# Designing a nanobody against an SCP2 domain-containing protein

The target, an SCP2 domain-containing protein: MPADDANPATMEPREFALLVKNTPTSELRRMMRGEKRTAVLDELFARMPSVFRAERARGLEAVVHWNVGDRPDGGTDVYELVISGGRCAISARPDREPGLTLTLGAVDFLQLVTGNAHALALVMRGKMRTKGDLALTAKFPSLFDIPRAGRPAAGSA

The starting nanobody, numbered sequentially along its chain: EVKLVESGGGLVQPGGSLRLSCAASGSGSSLELMGWYRQTPGKQRDLVADILSGGDTDYGDSVKGRFTISRDNTKNTVYLQMNSLKPEDTAVYYCYGARYGEPKYWGQGTQVTVSS

Folding the sequences together gives this model.
């Protein structure tokens, strides 16, 4: 399936993760610079609460800003994640002061949220920049149950 | 402090092979990420390859399929097998390593020259 036809809203999460795994970076970048970018980002962020592991977030109060790059105009889209009271909420209209800001390109974001990249590896490889709470950055992957790309539906067992 | 020492550079003909090694030593010399960047005069350092202690690898587009990175965690050493070398691979190759929350560690660099 070409990346231009990808739509996470209509694909199974593992199917989308496999598409991201198997699609060349240049095609993913083209998709995320095109008209589908906003719908893809909105859907992927909207899924975060449903995979949030509240039991891993006891006592955690955090405001996280996600700055996702690779926009055609050179800017970023900002999504606000608020963790409070064992819940998380997402907004495309940030209005709170963040304790942690994460900045990465859209392709690296796709790899991250589909389990094709690890957050700390992205930081160590210079692909994701962090500002603020370093301890929260290290804990962040454990807070979410990310669908795996490595098992196609036909080969699962 | 961690110290990185490269070896294995040199002059090779196009189509040839070289194997680079980089050993980490010093206090806390175990590094989560080890790898190689390269630099030609007047350009920024570009990723060649890196490898996490668990074996996950990343490669630059221009070397994928020709270069193989590996590591021996008991020796704190990373290796770069470079096959099918091209003149465009001529550069200074820098070993690099990282742990989360620490500045990156860099080696001194070793020259690789691919020329007839």
């Amino acid at each position: 399936m070409p990346a231009d036809d990808a739509n996470p809203a209509t694909m199974e999460p593992r199917e989308f993760a496999l598409l991201v795994k198997n699609t060349p970076t240049s095609e993913l970048r083209r998709m995320m610079r095109g008209e589908k970018r906003t719908a893809v980002l909105d859907e992927l962020f909207a899924r975060m609460p449903s995979v949030f592991r509240a039991e891993r977030a006891r006592g955690l109060e955090a405001v996280v800003h996600w700055n996702v790059g690779d926009r055609p105009d050179g800017g970023t889209d900002v999504y606000e994640l608020v963790i409070s009271g064992g819940r998380c909420a997402i907004s495309a209209r940030p209005d709170r002061e963040p304790g942690l800001t994460l900045t990465l390109g859209a392709v690296d974001f796709l790899q991250l949220v589909t389990g094709n990249a690890h957050a700390l590896a992205l930081v160590m490889r210079g692909k994701m920049r962090t500002k603020g709470d370093l301890a929260l950055t290290a804990k962040f992957p454990s807070l979410f149950d990310i669908p795996r790309a490595g098992r196609p539906a036909a080969g699962s067992a | 402090e961690v110290k990185l020492v490269e070896s294995g550079g040199g002059l090779v003909q196009p189509g040839g092979s070289l194997r680079l090694s980089c050993a980490a030593s010093g206090s806390g010399s175990s590094l989560e990420l080890m790898g190689w960047y390269r630099q030609t005069p007047g350009k920024q350092r570009d990723l060649v390859a890196d490898i996490l202690s668990g074996g996950d690898t990343d490669y630059g587009d221009s070397v994928k399929g020709r270069f193989t990175i590996s590591r021996d965690n008991t020796k704190n050493t990373v290796y770069l097998q470079m096959n099918s070398l091209k003149p465009e691979d001529t550069a200074v190759y820098y070993c690099y390593g990282a742990r989360y929350g620490e500045p990156k560690y860099w080696g001194q660099g070793t020259q690789v020259t691919v020329s007839s």

Every structure and outcome here is a computer prediction, with no laboratory measurement behind it.

## The CDR2 and CDR3 loops

What do L52I and D56L in CDR2 do together with A98L in CDR3? They are predicted to impair binding. In the starting design, Leu52 rests against the target's Arg125, Asp56 forms a salt bridge with it, and Ala98 only grazes the target's Met124. Leucine cannot keep that salt bridge, but the variant has no reliable modelled placement and no swap can be singled out. The starting design remains the current lead.

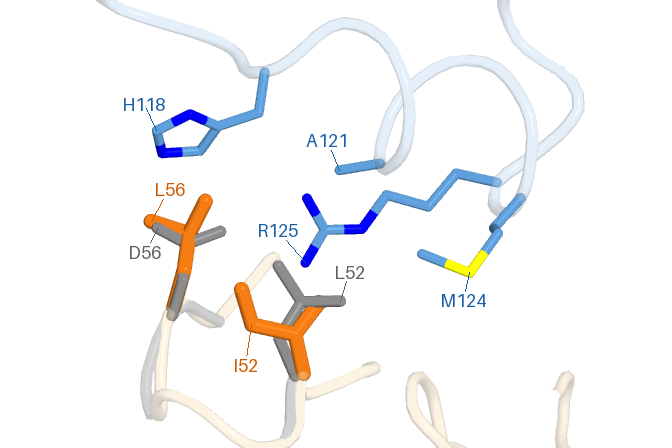
D56L and L52I on the earlier design's pose near target His118, Ala121, Met124 and Arg125, with old side chains gray, new ones orange and target residues blue. Dashes in these pictures mark polar contacts in a single prediction; only those that persist from model to model count as bonds in the text.

What happens with A98T alone? Predicted affinity is higher. Where alanine hardly reached the target's Met124, threonine sits against it, and the binder's Tyr100 now meets the methionine too. A modestly larger side chain probably fills spare room beside this nonpolar residue. This design becomes the current lead.

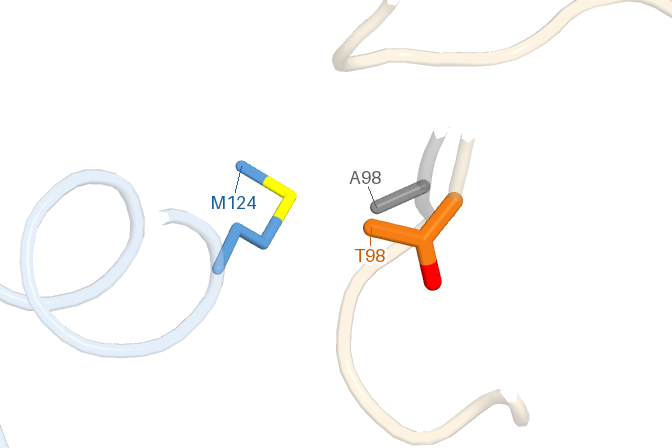
A98T beside target Met124.

How does Y100L, further along CDR3, fare? It brings a large predicted loss. Tyr100 lies across the target's Leu120, Val123, Met124, Leu134, Thr137 and Ala138, and hydrogen-bonds to the Leu134 backbone. Leucine is still hydrophobic but has neither the broad ring nor the hydroxyl, which this design seems to depend on. The model cannot place the variant with confidence.

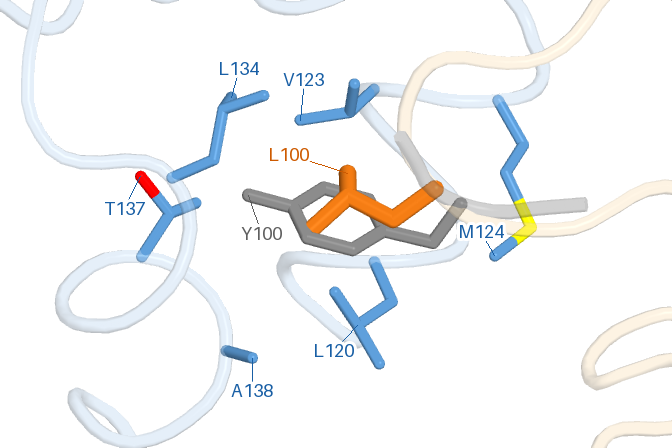
Y100L with target Leu120, Val123, Met124, Leu134, Thr137 and Ala138.

What about D56W in CDR2? The swap is predicted to be neutral. Asp56 held the target's Arg125 through a salt bridge and a backbone hydrogen bond, whereas tryptophan lies against the target loop at Asn116, Ala117 and His118. The nanobody shifts: its Leu52 moves from Arg125 to His118, its Leu47 reaches Arg125, and its Asp58 loses a salt bridge to the target's Lys127. Gains and losses apparently cancel, and the current lead keeps Asp56.

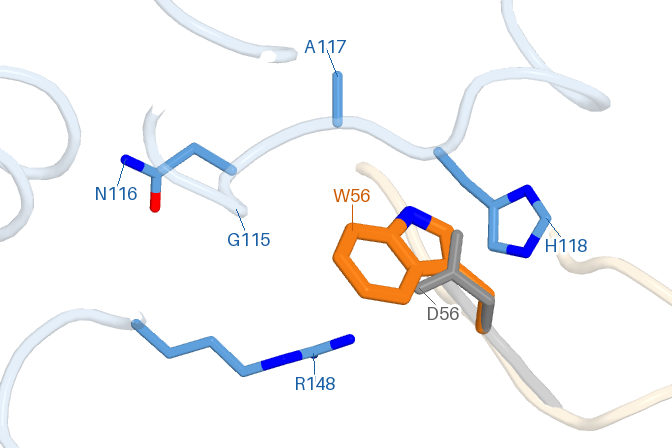
D56W near target Gly115, Asn116, Ala117, His118 and Arg148, with the old binder laid onto the new pose.

## Around the target's Met124 and Arg125

What follows from D50G in CDR2? Predicted affinity is lower. Asp50 lies against the target's Arg125 and pairs with its positive charge. Glycine has no side chain to do either, and the nanobody takes a different pose in which position 50 merely brushes the target's Leu120 and Met124. The salt bridge probably helps set the binder's orientation.

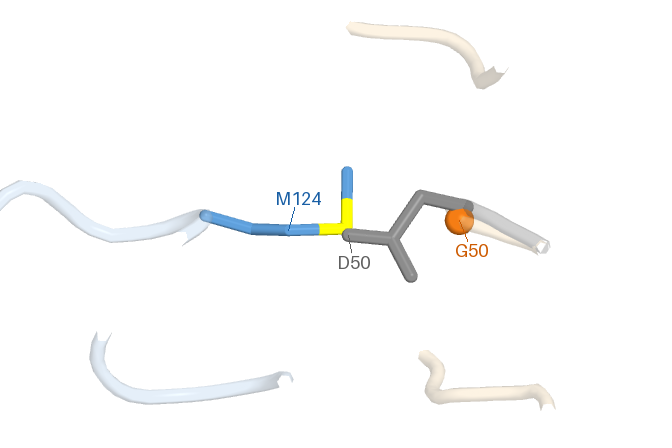
D50G near target Met124, with the old binder laid onto the new pose.

How does L33I in CDR1 compare with the current lead? It is predicted to be deleterious. Isoleucine touches the target's Met124 and Arg125 just as leucine did. Elsewhere, the binder's Leu52 gains the target's Ala121 while Tyr100 loses Met124. Branching closer to the backbone may disturb the fit, though the contacts offer no clear explanation.

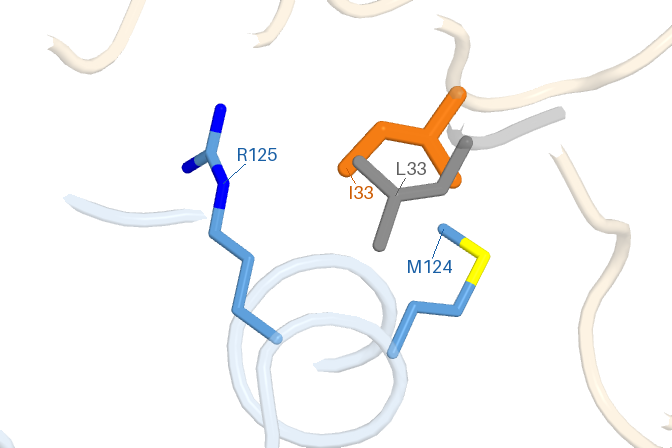
L33I beside target Met124 and Arg125.

What if L33S in CDR1 is combined with Y96R and T98P in CDR3? Predicted affinity is far lower. In the current lead, all of these positions meet the target's Met124: Leu33 and Thr98 nestle against it, and Tyr96 hydrogen-bonds to its backbone. Serine offers less nonpolar surface, arginine adds positive charge near the target's Arg125, and proline constrains the loop. Any could contribute, and no dependable pose emerges to distinguish them.

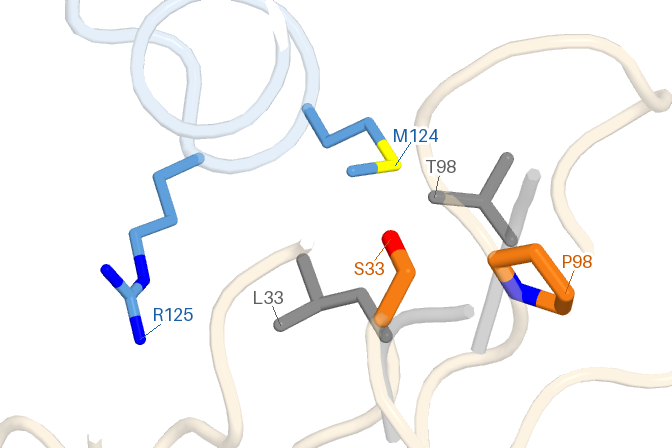
L33S and T98P on the earlier design's pose near target Met124 and Arg125.

## The tip of CDR3 and the neighbouring loops

What does G101Y do in CDR3? It is predicted to impair binding severely. Gly101 scarcely meets the target's Leu134, while the new tyrosine presses against both Leu120 and Leu134. However, the binder's Tyr100 loses its contacts with Val123 and Leu134, including the backbone hydrogen bond. The added ring seems to displace its neighbour, so a new contact can cost more than it brings.

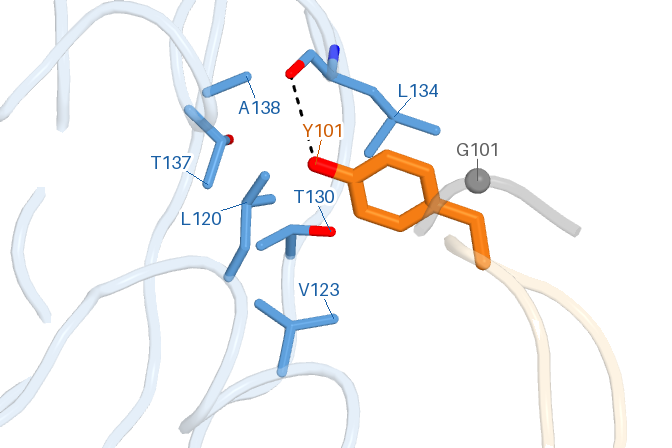
G101Y with target Leu120, Val123, Thr130, Leu134, Thr137 and Ala138.

Next door, what is the effect of Y100N? The result is a large predicted loss. Tyrosine covered the target's largely nonpolar patch around Val123 and Leu134, but the small, polar asparagine only skims Met124. The pose shifts, and the binder's Thr98 comes away from Met124. New contacts from its Leu52 and Asp58 do not compensate, suggesting that the patch needs hydrophobic cover.

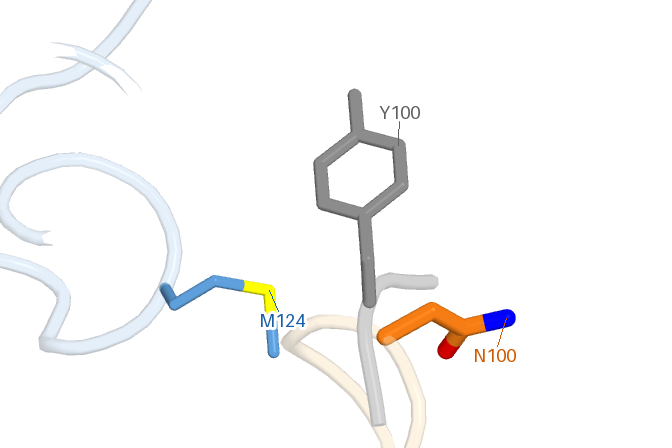
Y100N near target Met124, with the old binder laid onto the new pose.

How do L33D, D50W and G101L, one in each CDR, fare together? They are predicted to be strongly deleterious. L33D puts a charge where leucine met the target's Met124 and Arg125, D50W removes a salt bridge to Arg125, and G101L adds bulk near the target's Leu134. Each position has already proved sensitive, but with the complex left uncertain, their shares of the loss are unknown.

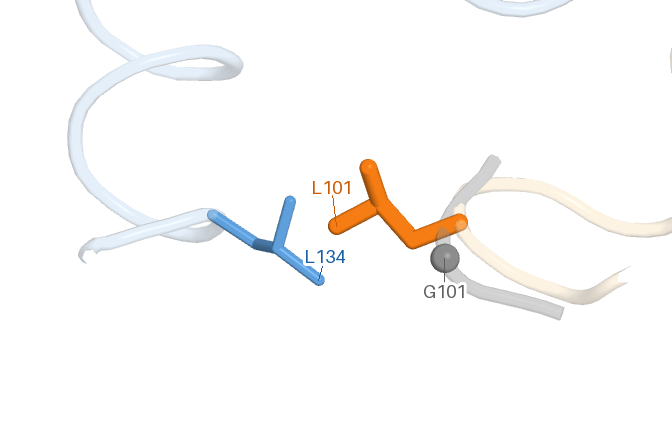
G101L on the earlier design's pose near target Leu134.

What comes of L52W and D56A in CDR2 with R99F in CDR3? Predicted affinity drops steeply, and the model settles on no trustworthy arrangement. Leu52 and Asp56 both engaged the target's Arg125, while Arg99 had only a glancing contact with its Met124. Crowding by the new rings is possible. The lost Asp56 salt bridge need not be the cause, since D56W gave it up at no net predicted cost.

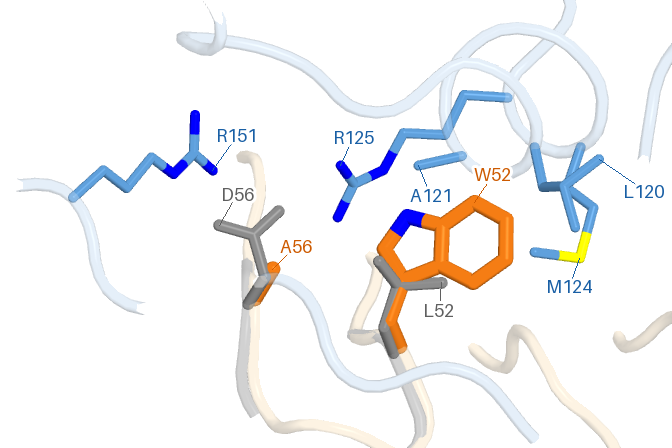
L52W and D56A on the earlier design's pose near target Leu120, Ala121, Met124, Arg125 and Arg151.

And what of D56W and T57D in CDR2 with Y100L in CDR3? They yield a large predicted gain. Trp56 leaves the target's Arg125 to lie along its loop from Gly115 to His118 and against Arg148. Thr57 hardly touched Arg125, but Asp57 forms salt bridges with the target's Arg148 and Arg151, plus a backbone hydrogen bond to Arg148. Leu100 lacks the tyrosine's hydrogen bond yet still covers the target's Val123, Met124, Leu134 and Ala138.

The pose shifts, bringing the binder's Leu47 to Arg125 and Leu52 to His118, while its Asp58 trades Lys127 for Arg125. On their own, D56W was predicted to be neutral and Y100L strongly deleterious. New anchoring through CDR2 may make leucine acceptable at 100, but T57D is never tested alone, so the credit belongs to the combination. All three swaps carry forward as the current lead.

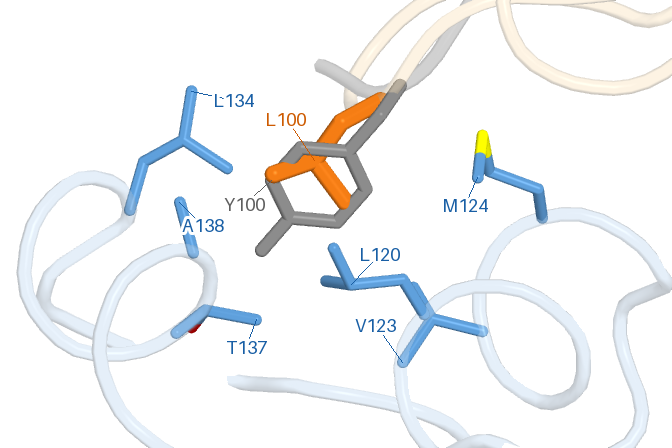
Y100L with target Leu120, Val123, Met124, Leu134, Thr137 and Ala138.

From here, what do L33A in CDR1, G55F in CDR2 and L100W in CDR3 achieve? They are predicted to impair binding greatly. Alanine shortens a side chain that met the target's Ala121 and Met124, and tryptophan may be too bulky for the place Leu100 occupies. Gly55 has no lasting target contact, though its flexibility could matter to the loop. Without a credible pose, these explanations stay tentative.

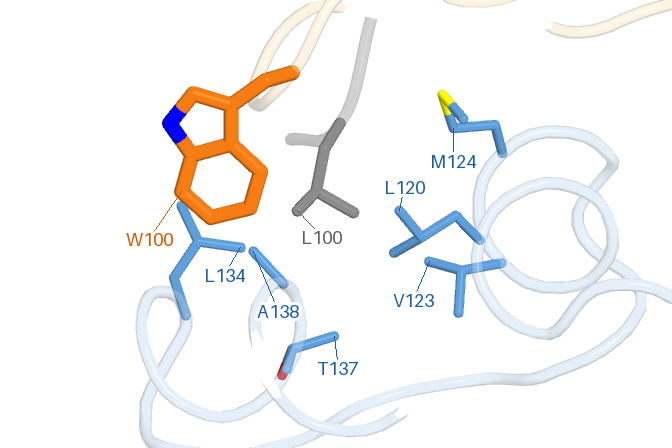
L100W on the earlier design's pose near target Leu120, Val123, Met124, Leu134, Thr137 and Ala138.

## The CDR2 residues facing the target's Arg125

What happens when D50K reverses a charge in CDR2? Predicted affinity is much lower. Asp50 still forms its salt bridge with the target's Arg125 in the current lead. Lysine would set one positive charge against another, a likely reason that the model finds no convincing way to dock the variant.

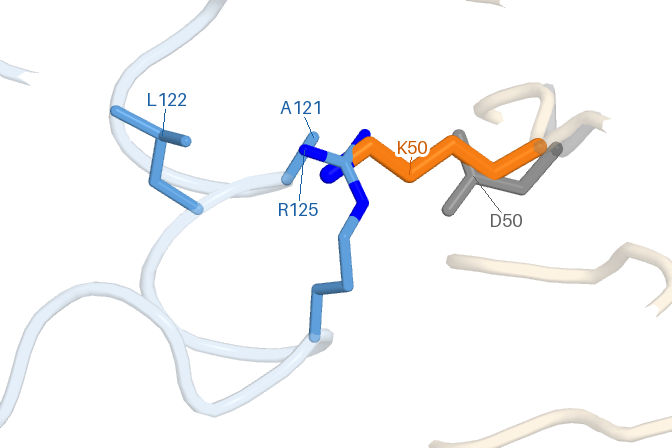
D50K on the earlier design's pose near target Ala121, Leu122 and Arg125.

How does the uncharged D50A fare? It too is predicted to be strongly deleterious. Alanine drops the salt bridge and keeps no stable contact with the target. The binder's Leu33, Leu47 and Trp56 also lose the target's Ala121, Arg125 and Gly115 respectively, although Leu100 gains Thr137. Removing the acid appears costly even without introducing repulsion.

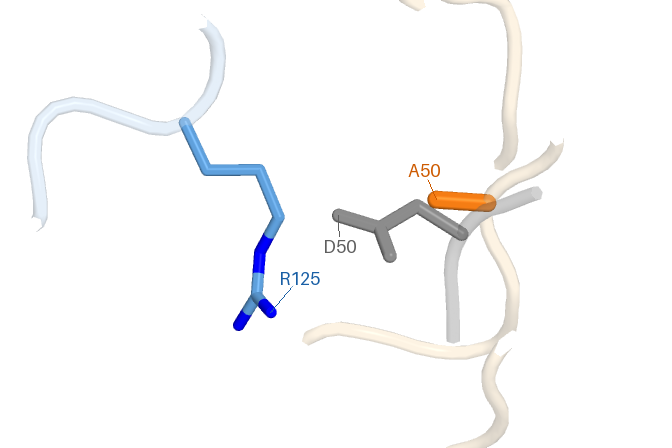
D50A beside target Arg125.

What do L33F in CDR1 and L52F and D58G in CDR2 do together? They give a large predicted loss. Leu33 fits against the target's Ala121 and Met124, and Leu52 against its His118 and Ala121, so phenyl rings might crowd this surface. Glycine also removes the salt bridge from Asp58 to Arg125. The variant's placement is too uncertain to separate these effects.

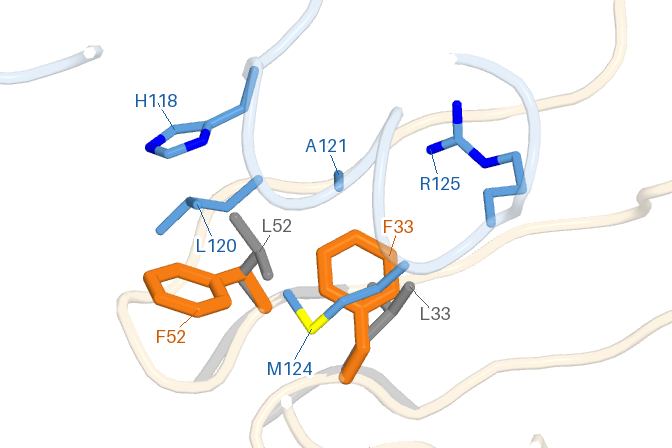
L33F and L52F on the earlier design's pose near target His118, Leu120, Ala121, Met124 and Arg125.

What about a branched, hydrophobic side chain with D50I? Predicted affinity falls sharply. Isoleucine touches the target's Arg125 but cannot pair with its charge as aspartate did. The binder's Leu47 loses Arg125, Trp56 loses Gly115, and framework Asp61 loses a hydrogen bond to the target's Thr25. Taken with the other swaps at 50, this suggests that filling the space is no substitute for the negative charge.

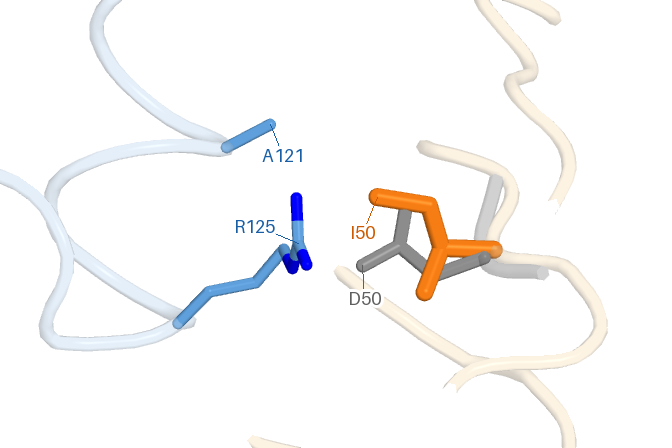
D50I beside target Ala121 and Arg125.

What is the effect of D58T in CDR2? It is predicted to improve binding. Asp58 formed a salt bridge with the target's Arg125, whereas threonine both hydrogen-bonds to the arginine and rests against it. The binder's Leu100 loses the target's Ala138. With Asp50 already supplying a countercharge, a snug polar neighbour may suit Arg125 better than another acid. This design becomes the current lead.

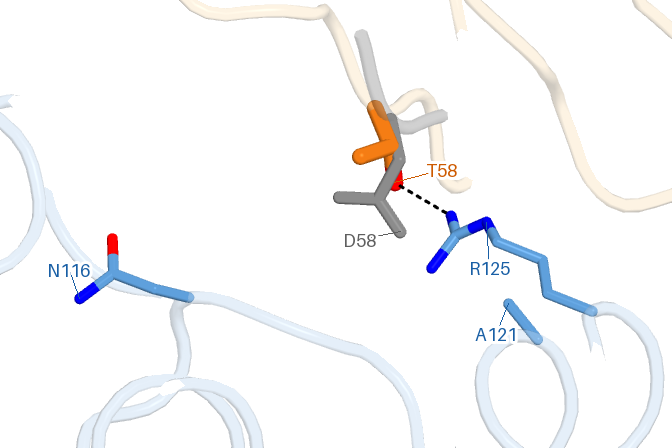
D58T with target Asn116, Ala121 and Arg125.

## The whole interface

The best design overall carries D56W, T57D, D58T, A98T and Y100L. Its predicted affinity is far higher than that of the starting nanobody, and its interface is modelled with confidence.

Its sequence: EVKLVESGGGLVQPGGSLRLSCAASGSGSSLELMGWYRQTPGKQRDLVADILSGGWDTYGDSVKGRFTISRDNTKNTVYLQMNSLKPEDTAVYYCYGTRLGEPKYWGQGTQVTVSS

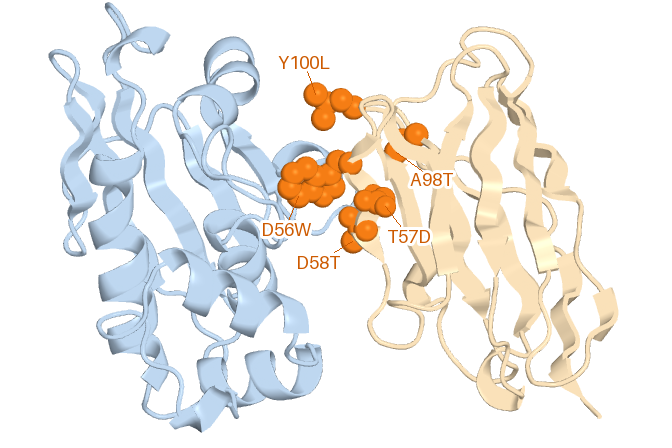
The whole final complex, with the target pale blue, the binder pale orange and side chains that differ from the start shown as orange spheres.

The predictions favor a binder built around Met124 and Arg125 on the target's helix. Arg125 calls for an acid at binder position 50, supported by the small, polar Thr58 and by contacts from Leu47 and Lys104. Met124 suits moderately sized side chains with nonpolar surface, namely Leu33 and Thr98, with Glu32 alongside. Position 100 needs hydrophobic cover for the target's Leu120, Val123 and Met124: tyrosine is preferred in the original pose, while leucine serves in the company of Trp56 and Asp57.

That CDR2 pair, favored as part of a combination, sets a broad aromatic ring against the target loop around His118 and a negative charge against its Arg148. The binder's Leu52 meets the target's His118, Leu120 and Ala121, and framework Asp61 extends the interface to its Pro24 and Thr25.

The predictions disfavor removing or reversing the charge at binder position 50, placing a small polar residue at 100, crowding it with a ring at 101, and replacing Leu33, even with isoleucine. Large aromatics at 52 also fare poorly, though they appear only alongside other swaps.